Scientist: Which part of OBP26, an odorant-binding protein from the hoverfly Episyrphus balteatus, does this binder cover?

Colleague: A largely nonpolar surface, built from several helices and the loops between them. It is rich in phenylalanine, leucine, methionine and proline, with a few charged residues among them. The binder is a small three-helix protein, and its first helix supplies most of the contacts. The structures and the binding outcomes we discuss are all computed; none has been measured.

Scientist: Here are the two sequences, each numbered from its first residue.
Target, OBP26: MRFTIAIILIFATLASTSPRNRINNSDVNKYLQECGAELKIPTSEMNKYKAPEDVPDDRIGQCFTKCMFEKFGIFDKENGYKLEPIFKLMSENNHPLVGDIEFIAVIEKCVKESNLIQNACERAYHGSKCLYSDNFKKKNVA
Starting binder: DPGLEALLYLLLAAFIALLWFTPANGKPSEEEIKEMEEFIERMVRRGEELVKKSKDRERAERLLRKFVEWAKEVLEEAKQ

A model of the two together, with the target as the first chain:
Amino acid sequence: MRFTIAIILIFATLASTSPRNRINNSDVNKYLQECGAELKIPTSEMNKYKAPEDVPDDRIGQCFTKCMFEKFGIFDKENGYKLEPIFKLMSENNHPLVGDIEFIAVIEKCVKESNLIQNACERAYHGSKCLYSDNFKKKNVA
Amino acid sequence: DPGLEALLYLLLAAFIALLWFTPANGKPSEEEIKEMEEFIERMVRRGEELVKKSKDRERAERLLRKFVEWAKEVLEEAKQ
Repeated sequence: MRFTIAIILIFATLASTSPRNRINNSDVNKYLQECGAELKIPTSEMNKYKAPEDVPDDRIGQCFTKCMFEKFGIFDKENGYKLEPIFKLMSENNHPLVGDIEFIAVIEKCVKESNLIQNACERAYHGSKCLYSDNFKKKNVA
Repeated sequence: DPGLEALLYLLLAAFIALLWFTPANGKPSEEEIKEMEEFIERMVRRGEELVKKSKDRERAERLLRKFVEWAKEVLEEAKQ
């Protein structure tokens, strides 16, 4: 009886200390500053890189996207997008659909198609378009 | 099922965008919180349209609802 109660309290404590933080994205502001400096983006222009949908589709924006995804750990300049780190990032952030078979298939398709691109900056940016859809942009009103 | 596939792309994109929006350190500004709220609202509106296009509307709605509940928890934690 006493050991059973102690075991339950231990599991309850572990469950209580589980992150309630829904986003464990490390230090995004640090990454923004580091990637901006690497690409020599003026501080006055950094605001448009704080929203991924606003990142320009040009060489600087493409390489900025690559830098950010390398910092997140889901992109490797030699191998491109990596499925296992992407799923780990989702699990660490309690993504509600990480176990859904059709959701996994969408991610696999996105990674596979993006990794066909030889230029690493363009590869990262194409994957970001797959990983975030134009459906959020106001000008896509149809 | 093109409606379900489009919904799943939307939810993947929303996850990545929320990672980008949410600072790990420091308290987000009121402007940043408002931008997150408006983003979630746009996601819900677009998601509901895509649910209507799905061949399995009940499943599509459940997936959207699960993600929206998660996104709202992210927003509430960011406010703290």
What holds the starting design in place?

Colleague: In the model, binder Leu8, Leu12, Phe15, Ile16 and Trp20 lie against nonpolar target residues such as Phe69, Met90, Phe103 and Ile107. Around them are salt bridges: binder Glu5 with target Lys109, Arg42 with Glu53, Arg59 with Asp100 and Glu102, and Glu77 with Arg22. This design is the first current lead.

Scientist: The first step puts histidine in place of Phe15, in the binder's first helix. What does that phenylalanine do?

Colleague: It packs against target Met90, Asn93 and His95. The replacement is predicted to be severely damaging, so the current lead stays. The model gives no reliable placement for the histidine, so its contacts can't be read. A likely reason is that histidine's ring is more polar than phenylalanine's and suits this patch less well.

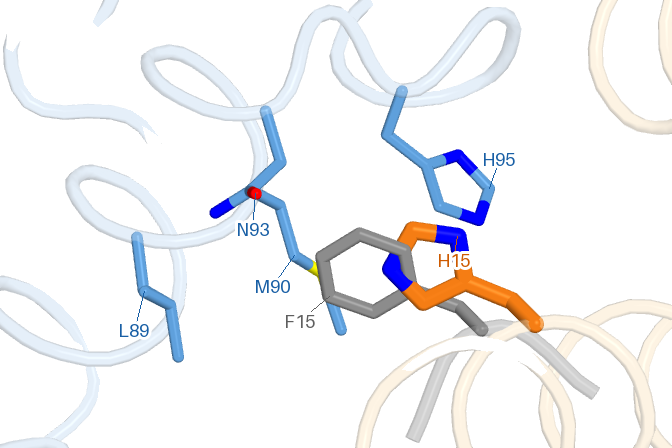
Histidine in place of binder Phe15, near target Leu89, Met90, Asn93 and His95; the old side chain is gray, the new one orange and the target's residues blue. In every panel, a dashed line is a polar contact in that particular model; a bond that most other predictions lack is treated as absent in the text.

Scientist: Next come two replacements together: threonine in place of Glu5 and phenylalanine in place of Trp20.

Colleague: Glu5 forms the salt bridge with target Lys109. Trp20 sits among Lys50, Pro52, Phe64, Met68 and Phe69, and its side chain hydrogen-bonds to the backbone of Tyr49. Together the changes make the modelled interface deteriorate sharply, and the lead is unchanged. No dependable pose remains to show why. Threonine can't replace glutamate's charge, and phenylalanine can't make tryptophan's hydrogen bond, but this step doesn't separate the two.

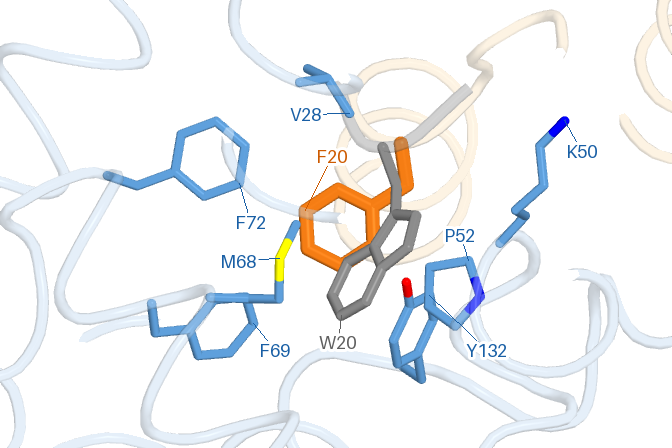
Phenylalanine in place of binder Trp20, with target Val28, Lys50, Pro52, Met68, Phe69, Phe72 and Tyr132.

Scientist: What about isoleucine in place of Leu63, in the third helix?

Colleague: Leu63 packs on target Leu97. Swapping it is predicted to be damaging, though less drastically than the previous two steps, and the current lead holds. The isoleucine's position is too uncertain to interpret. Since both side chains are nonpolar and similar in size, the difference may lie in their shape.

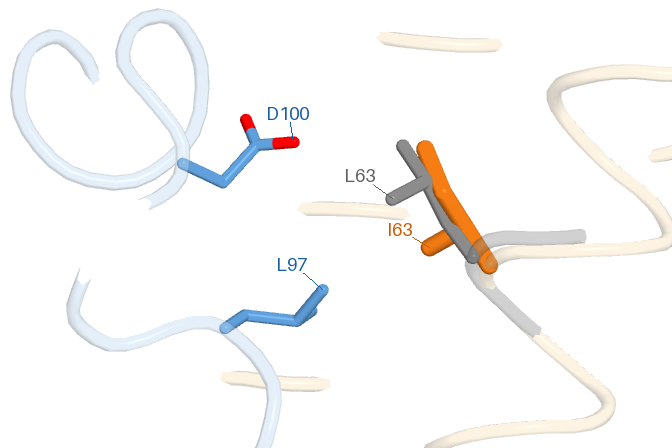
Isoleucine in place of binder Leu63, beside target Leu97 and Asp100.

Scientist: Back to Phe15, now with asparagine in its place.

Colleague: The same contacts are at stake: target Met90, Asn93 and His95. Again the prediction is heavily damaging, and the lead doesn't move. The model can't place the asparagine with confidence. It is small and polar, so it probably can't supply the nonpolar contact that phenylalanine gives.

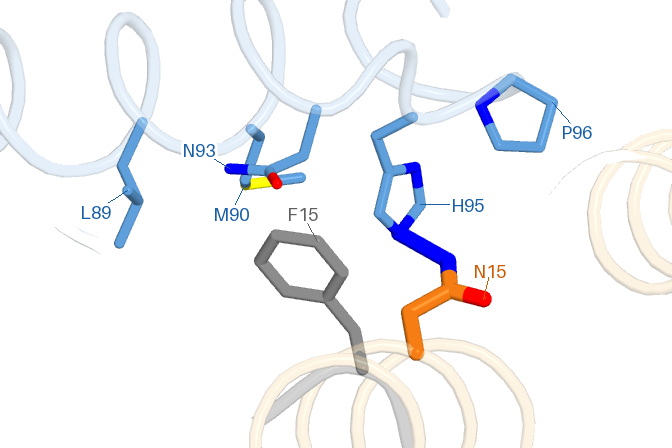
Asparagine in place of binder Phe15, near target Leu89, Met90, Asn93, His95 and Pro96.

Scientist: The next step pairs serine in place of Arg46, in the second helix, with aspartate in place of Glu73, in the third.

Colleague: Arg46 packs on target Asn135 and hydrogen-bonds to it, while Glu73 has no lasting contact with the target. The pair is predicted to be tolerated, with no real change, so it isn't carried forward. Ser46 hardly reaches Asn135, while Asp73 now rests against target Asn21. The arginine's contact may simply contribute little, and aspartate keeps glutamate's negative charge.

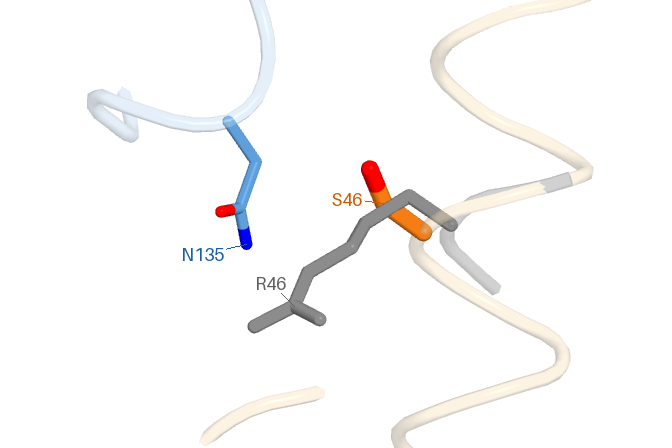
Serine in place of binder Arg46, beside target Asn135.

Scientist: And phenylalanine in place of Leu8 together with tyrosine in place of Ala13?

Colleague: Leu8 packs on target Glu102, Phe103 and Val106. Ala13 touches Tyr132, Ser133 and Phe136, and its backbone bonds to that of Leu131. The modelled interface deteriorates, and the lead remains as it was. Yet both newcomers make contacts: Phe8 adds Leu97 and Asp100, and Tyr13 hydrogen-bonds to Glu53. Elsewhere, binder Ala14 and Phe39 lose Phe136, and the backbone of Leu19 loses its bond to target Asn25. The added bulk may disturb these neighbors, though which replacement is responsible stays open.

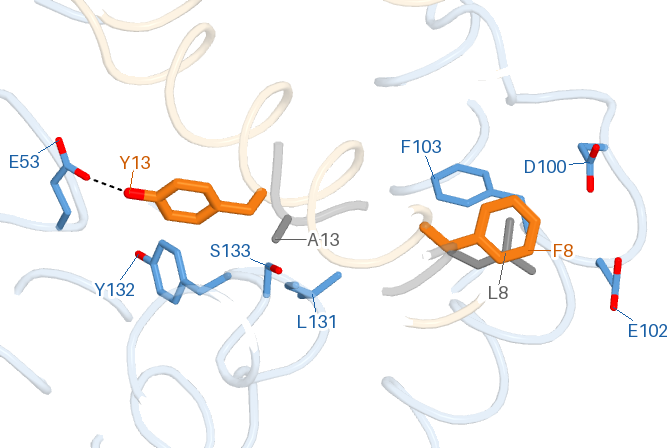
Phenylalanine in place of binder Leu8 and tyrosine in place of Ala13, with target Glu53, Asp100, Glu102, Phe103, Leu131, Tyr132 and Ser133.

Scientist: Position 15 once more: leucine in place of Phe15. This one stays nonpolar.

Colleague: It does, and it faces the same Met90, Asn93 and His95 of the target. Even so, it is predicted to be badly damaging, and the current lead stands. There is no trustworthy pose to examine. With histidine and asparagine also failing in the model, the site seems to need a side chain that is both nonpolar and aromatic.

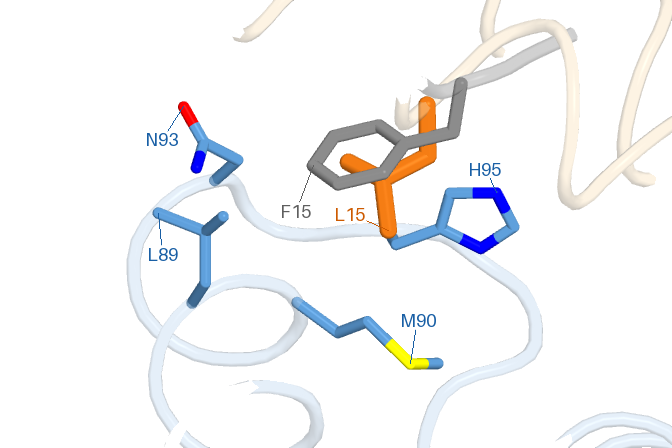
Leucine in place of binder Phe15, near target Leu89, Met90, Asn93 and His95.

Scientist: What of serine in place of the binder's own Asn25, in the loop after the first helix?

Colleague: That asparagine only grazes target Asp27. The replacement is predicted to be tolerated, leaving the interface about as good as before, and the lead is kept. Ser25 has no steady contact. Two hydrogen bonds made by binder Leu19 and Glu77 also drop out of the model, without a visible penalty. A side chain that does so little can probably be exchanged cheaply.

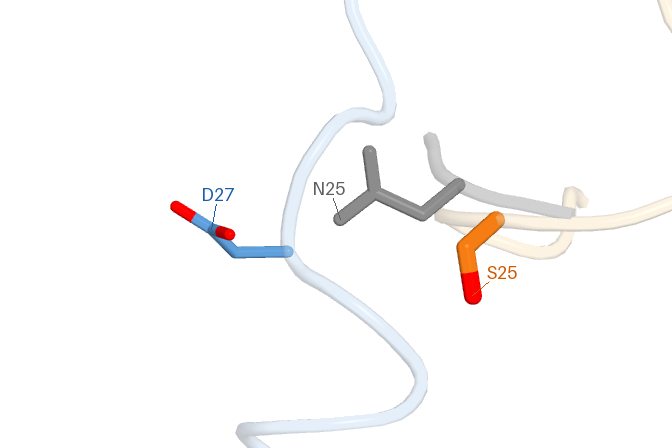
Serine in place of binder Asn25, near target Asp27.

Scientist: Now asparagine in place of Leu12, in the middle of the first helix.

Colleague: Leu12 packs on target Phe103, Ile107 and Leu131. Perhaps surprisingly, the outcome is predicted to be neutral, and the lead doesn't change. Asn12 keeps Phe103 and gains a hydrogen bond to His95, while the binder shifts in its modelled pose. That new bond may offset the lost nonpolar contact, but the shift makes the comparison less certain.

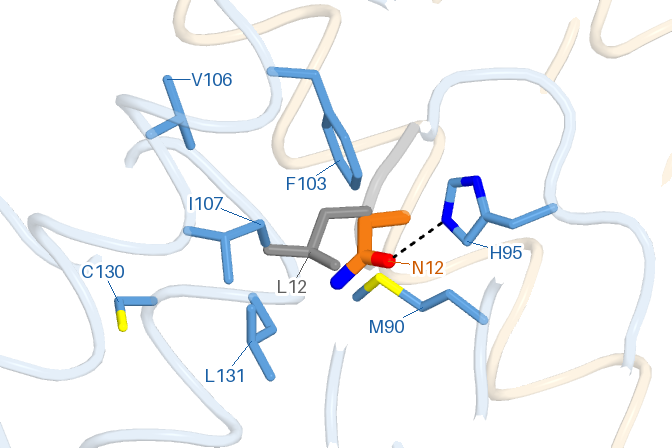
Asparagine in place of binder Leu12, with target Met90, His95, Phe103, Val106, Ile107, Cys130 and Leu131.

Scientist: Next, aspartate in place of Glu77, near the end of the third helix.

Colleague: Glu77 has a salt bridge with target Arg22, packs on Arg20 and Arg22, and hydrogen-bonds to the backbone of Asn21 and Arg22. Aspartate here is predicted to be advantageous, and this design becomes the current lead. The contacts don't explain it: in this model Asp77 has no steady contact with the target at all. What can be said is that the negative charge is kept near the arginines, on a shorter side chain.

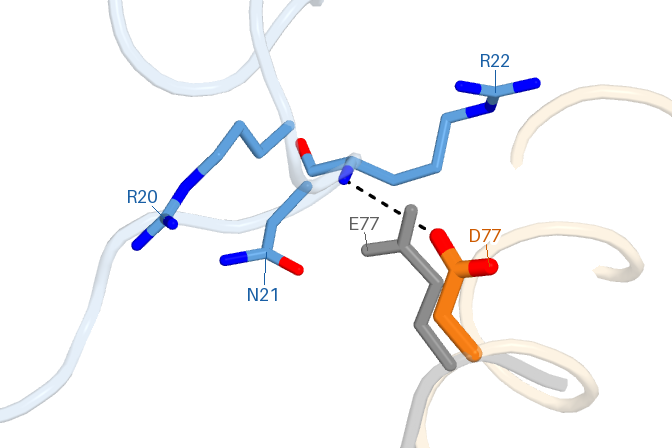
Aspartate in place of binder Glu77, near target Arg20, Asn21 and Arg22.

Scientist: From that new lead, aspartate in place of Tyr9 and leucine in place of Phe67?

Colleague: Tyr9 packs on target Val106 and Cys130, and Phe67 on His95 and Pro96. The two replacements together are predicted to be highly damaging, so the lead with Asp77 continues. Neither new residue can be placed reliably. A charged aspartate fits poorly beside valine, and leucine lacks phenylalanine's ring, but their shares of the loss are unknown.

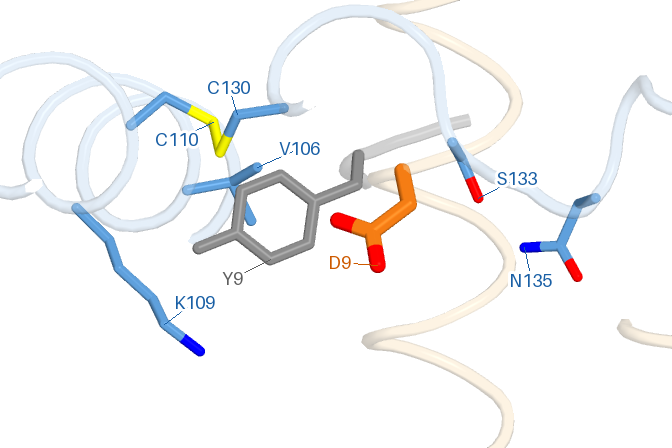
Aspartate in place of binder Tyr9, with target Val106, Lys109, Cys110, Cys130, Ser133 and Asn135.

Scientist: Another pair: isoleucine in place of Leu8 and tyrosine in place of Ala17.

Colleague: Leu8 packs on target Glu102, Phe103 and Val106, while Ala17 only brushes Pro52 and Glu53. The modelled interface neither improves nor deteriorates noticeably, and the current lead is retained. Ile8 keeps all three of leucine's contacts, and Tyr17 settles against Pro52 and Glu53. One nonpolar side chain has probably done the work of another at position 8, while the tyrosine's extra contact brings no visible gain.

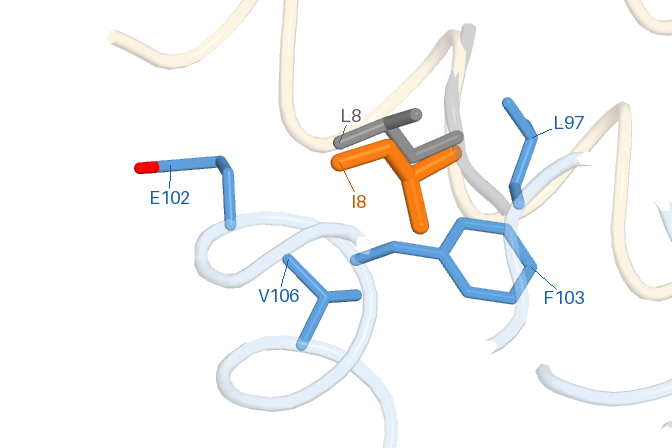
Isoleucine in place of binder Leu8, beside target Leu97, Glu102, Phe103 and Val106.

Scientist: Phenylalanine in place of Trp20 returns, this time alone. Does that settle the earlier question?

Colleague: It settles half of it. In the current lead, Trp20 touches target Leu32, Lys50, Pro52, Phe64, Met68, Phe69 and Tyr132, and hydrogen-bonds to the backbone of Tyr49. On its own the replacement is predicted to be severely damaging, and the lead stays. Phe20 keeps only Pro52 and Met68, gains Phe72, and loses the hydrogen bond. Phenylalanine is smaller and has no polar group, which likely explains the loss.

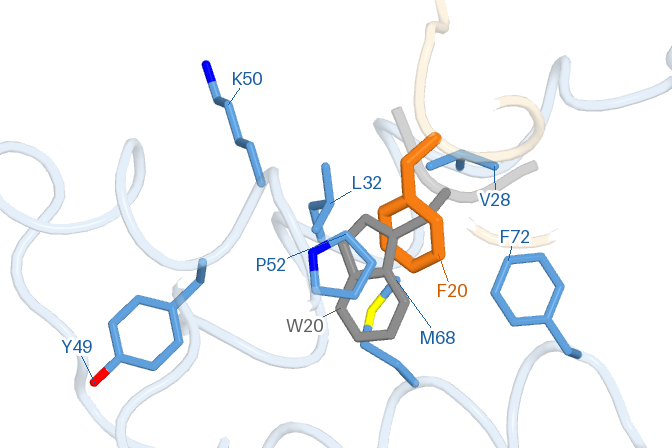
Phenylalanine in place of binder Trp20, with target Val28, Leu32, Tyr49, Lys50, Pro52, Met68 and Phe72.

Scientist: And glutamine in place of Glu73?

Colleague: Glu73 has no steady contact in this lead, and nor does the glutamine. Still, the step is predicted to be damaging, so nothing is carried forward. The contacts don't show why. One inference is that the negative charge helps at a distance, with target Arg22 nearby; aspartate, which keeps that charge, is tolerated here alongside Ser46.

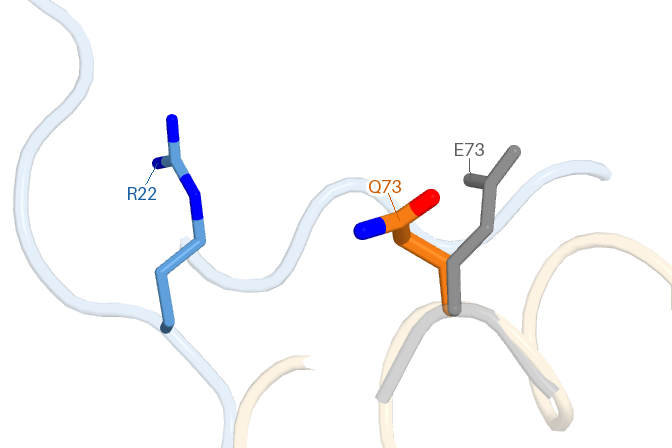
Glutamine in place of binder Glu73, near target Arg22.

Scientist: Now two phenylalanines, one in place of Glu5 and one in place of Lys66.

Colleague: Glu5 holds the salt bridge with target Lys109, and Lys66 barely meets Pro96 and Leu97. The modelled interface collapses with both replaced, and the lead survives unchanged. The pose is too uncertain to read. Losing the charge opposite Lys109 is a plausible cause, but Phe66 can't be excluded.

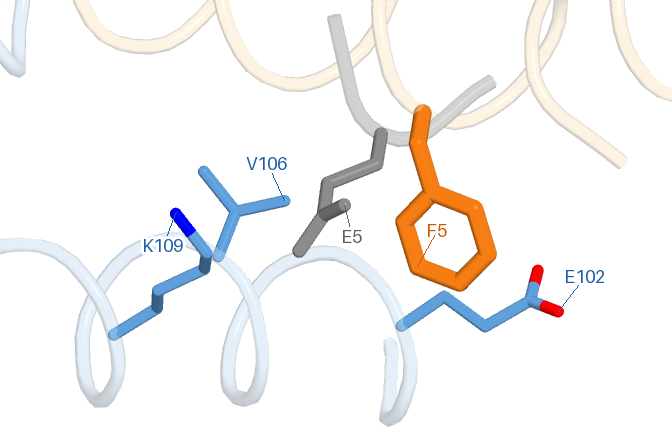
Phenylalanine in place of binder Glu5, with target Glu102, Val106 and Lys109.

Scientist: The next step combines phenylalanine in place of Leu12 with proline in place of Glu58, at the third helix.

Colleague: Leu12 packs on target Phe103, Ile107 and Leu131; Glu58 has no steady target contact. Together they are predicted to be advantageous, and the design with Phe12, Pro58 and Asp77 is the new current lead. Phe12 keeps leucine's contacts and adds Ile86 and Met90, while Pro58 touches nothing on the target. The larger nonpolar ring probably helps, but the proline's share is untested.

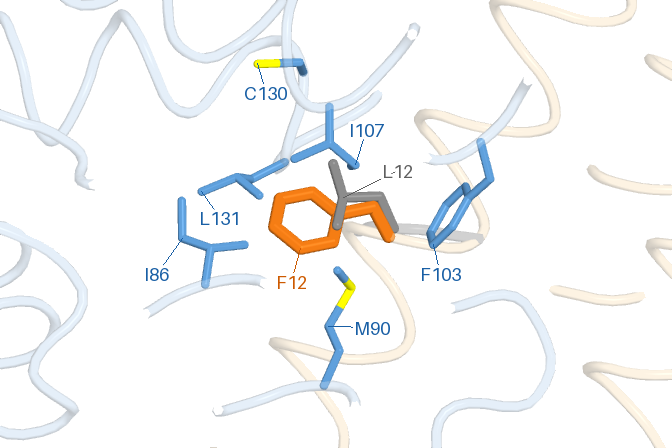
Phenylalanine in place of binder Leu12, with target Ile86, Met90, Phe103, Ile107, Cys130 and Leu131.

Scientist: From there, valine in place of Leu4 and leucine in place of Phe12?

Colleague: Leu4 packs on target Glu102, and Phe12 has the five contacts just described. The pair is predicted to be strongly damaging, and the lead is kept. Val4 scarcely reaches Glu102, and Leu12 loses Ile86 and Met90, though it touches Cys130. Both new side chains are smaller, which fits the lost contact, but the blame can't be divided.

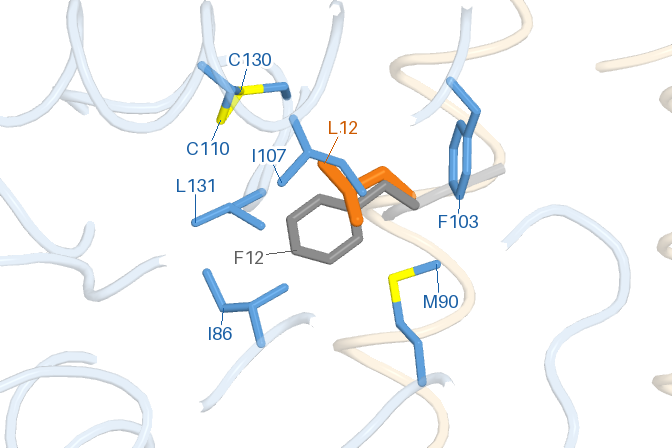
Leucine in place of binder Phe12, with target Ile86, Met90, Phe103, Ile107, Cys110, Cys130 and Leu131.

Scientist: Leucine in place of Phe12 again, now with glutamate in place of Asp77?

Colleague: In this lead, Asp77 does engage target Arg22, through a salt bridge and a hydrogen bond to its backbone. Phe12 is as before. Reverting both is predicted to be greatly damaging, and the lead remains. Leu12 loses Ile86 but keeps the other four contacts; Glu77 keeps the hydrogen bond and packs on Arg22, without the salt bridge. Less nonpolar contact and a weaker charge pairing may both matter.

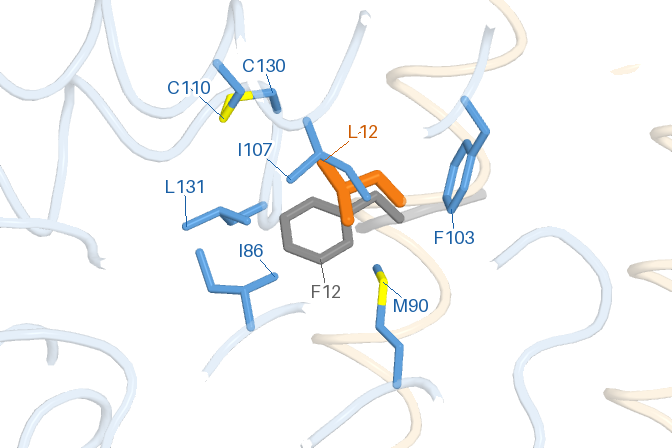
Leucine in place of binder Phe12, with target Ile86, Met90, Phe103, Ile107, Cys110, Cys130 and Leu131.

Scientist: What about leucine in place of Phe21 and leucine in place of Arg46?

Colleague: Phe21 packs on target Ala51, and Arg46 on Asn135. With both changed, the modelled interface deteriorates, and the current lead is not displaced. Leu21 holds Ala51 and adds Pro52, but Leu46 hardly touches Asn140. The backbones of binder Leu19 and Thr22 also lose their hydrogen bonds to target Asn25. Leucine can't offer arginine's polar contact, yet serine was tolerated at 46, so the cause remains unclear.

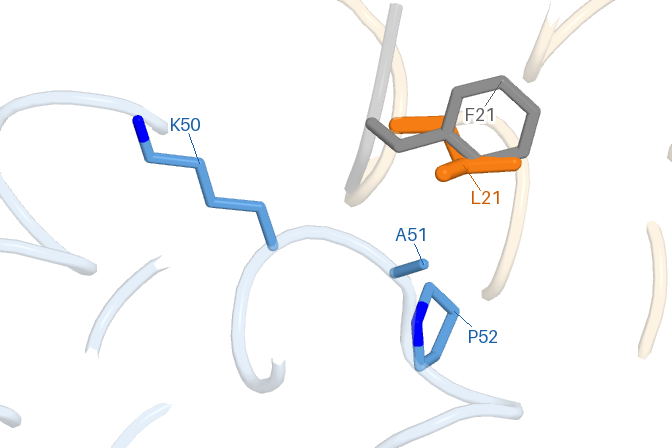
Leucine in place of binder Phe21, beside target Lys50, Ala51 and Pro52.

Scientist: So which design is the overall best?

Colleague: The one with Phe12, Pro58 and Asp77, predicted to be far better than the starting design.
Final binder: DPGLEALLYLLFAAFIALLWFTPANGKPSEEEIKEMEEFIERMVRRGEELVKKSKDRPRAERLLRKFVEWAKEVLEDAKQ

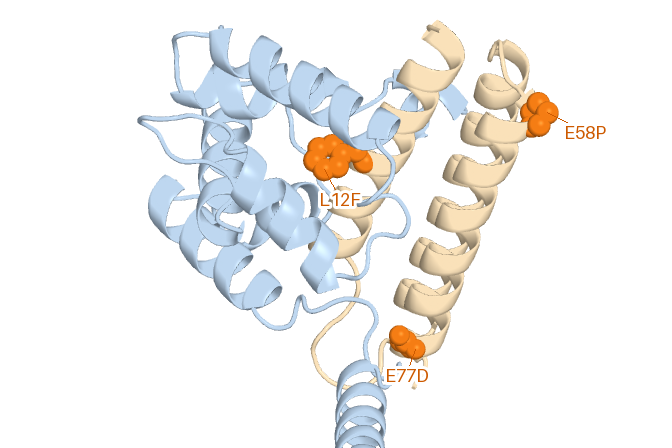
The whole final complex, with the target pale blue, the binder pale orange, and the side chains that differ from the start as orange spheres.

Scientist: What does this target want from a binder, then?

Colleague: Above all, the predictions favor the right aromatic side chains in the first helix. Position 15 calls for phenylalanine, beside target Met90, Asn93 and His95; histidine, asparagine and leucine all fail there in the model. Position 20 calls for tryptophan, which combines broad nonpolar contact with a hydrogen bond to the backbone of Tyr49.

Scientist: And the other nonpolar positions?

Colleague: Position 12 seems to favor phenylalanine, which reaches target Ile86 and Met90, though it was always changed alongside something else, and asparagine was tolerated in place of the original leucine. Position 8 accepts leucine or isoleucine. Position 63 prefers leucine to isoleucine. Tyr9, Phe67, Leu4 and Phe21 are best kept for now, but each was tested only in a pair.

Scientist: Where does charge matter?

Colleague: Near target Arg22, the predictions favor negative side chains: aspartate at 77, and glutamate at 73 rather than neutral glutamine. Glu5, facing Lys109, also looks worth keeping, with the caution that both of its replacements came with another change. Arg46 and the binder's Asn25 appear more flexible, since serine is tolerated at each.

Scientist: And what should be avoided?

Colleague: Trimming or adding polarity at Phe15, shrinking Trp20, and removing negative charge near Arg22. More contact isn't a guarantee either: Phe8 and Tyr13 gained contacts as a pair, and the modelled interface still got worse.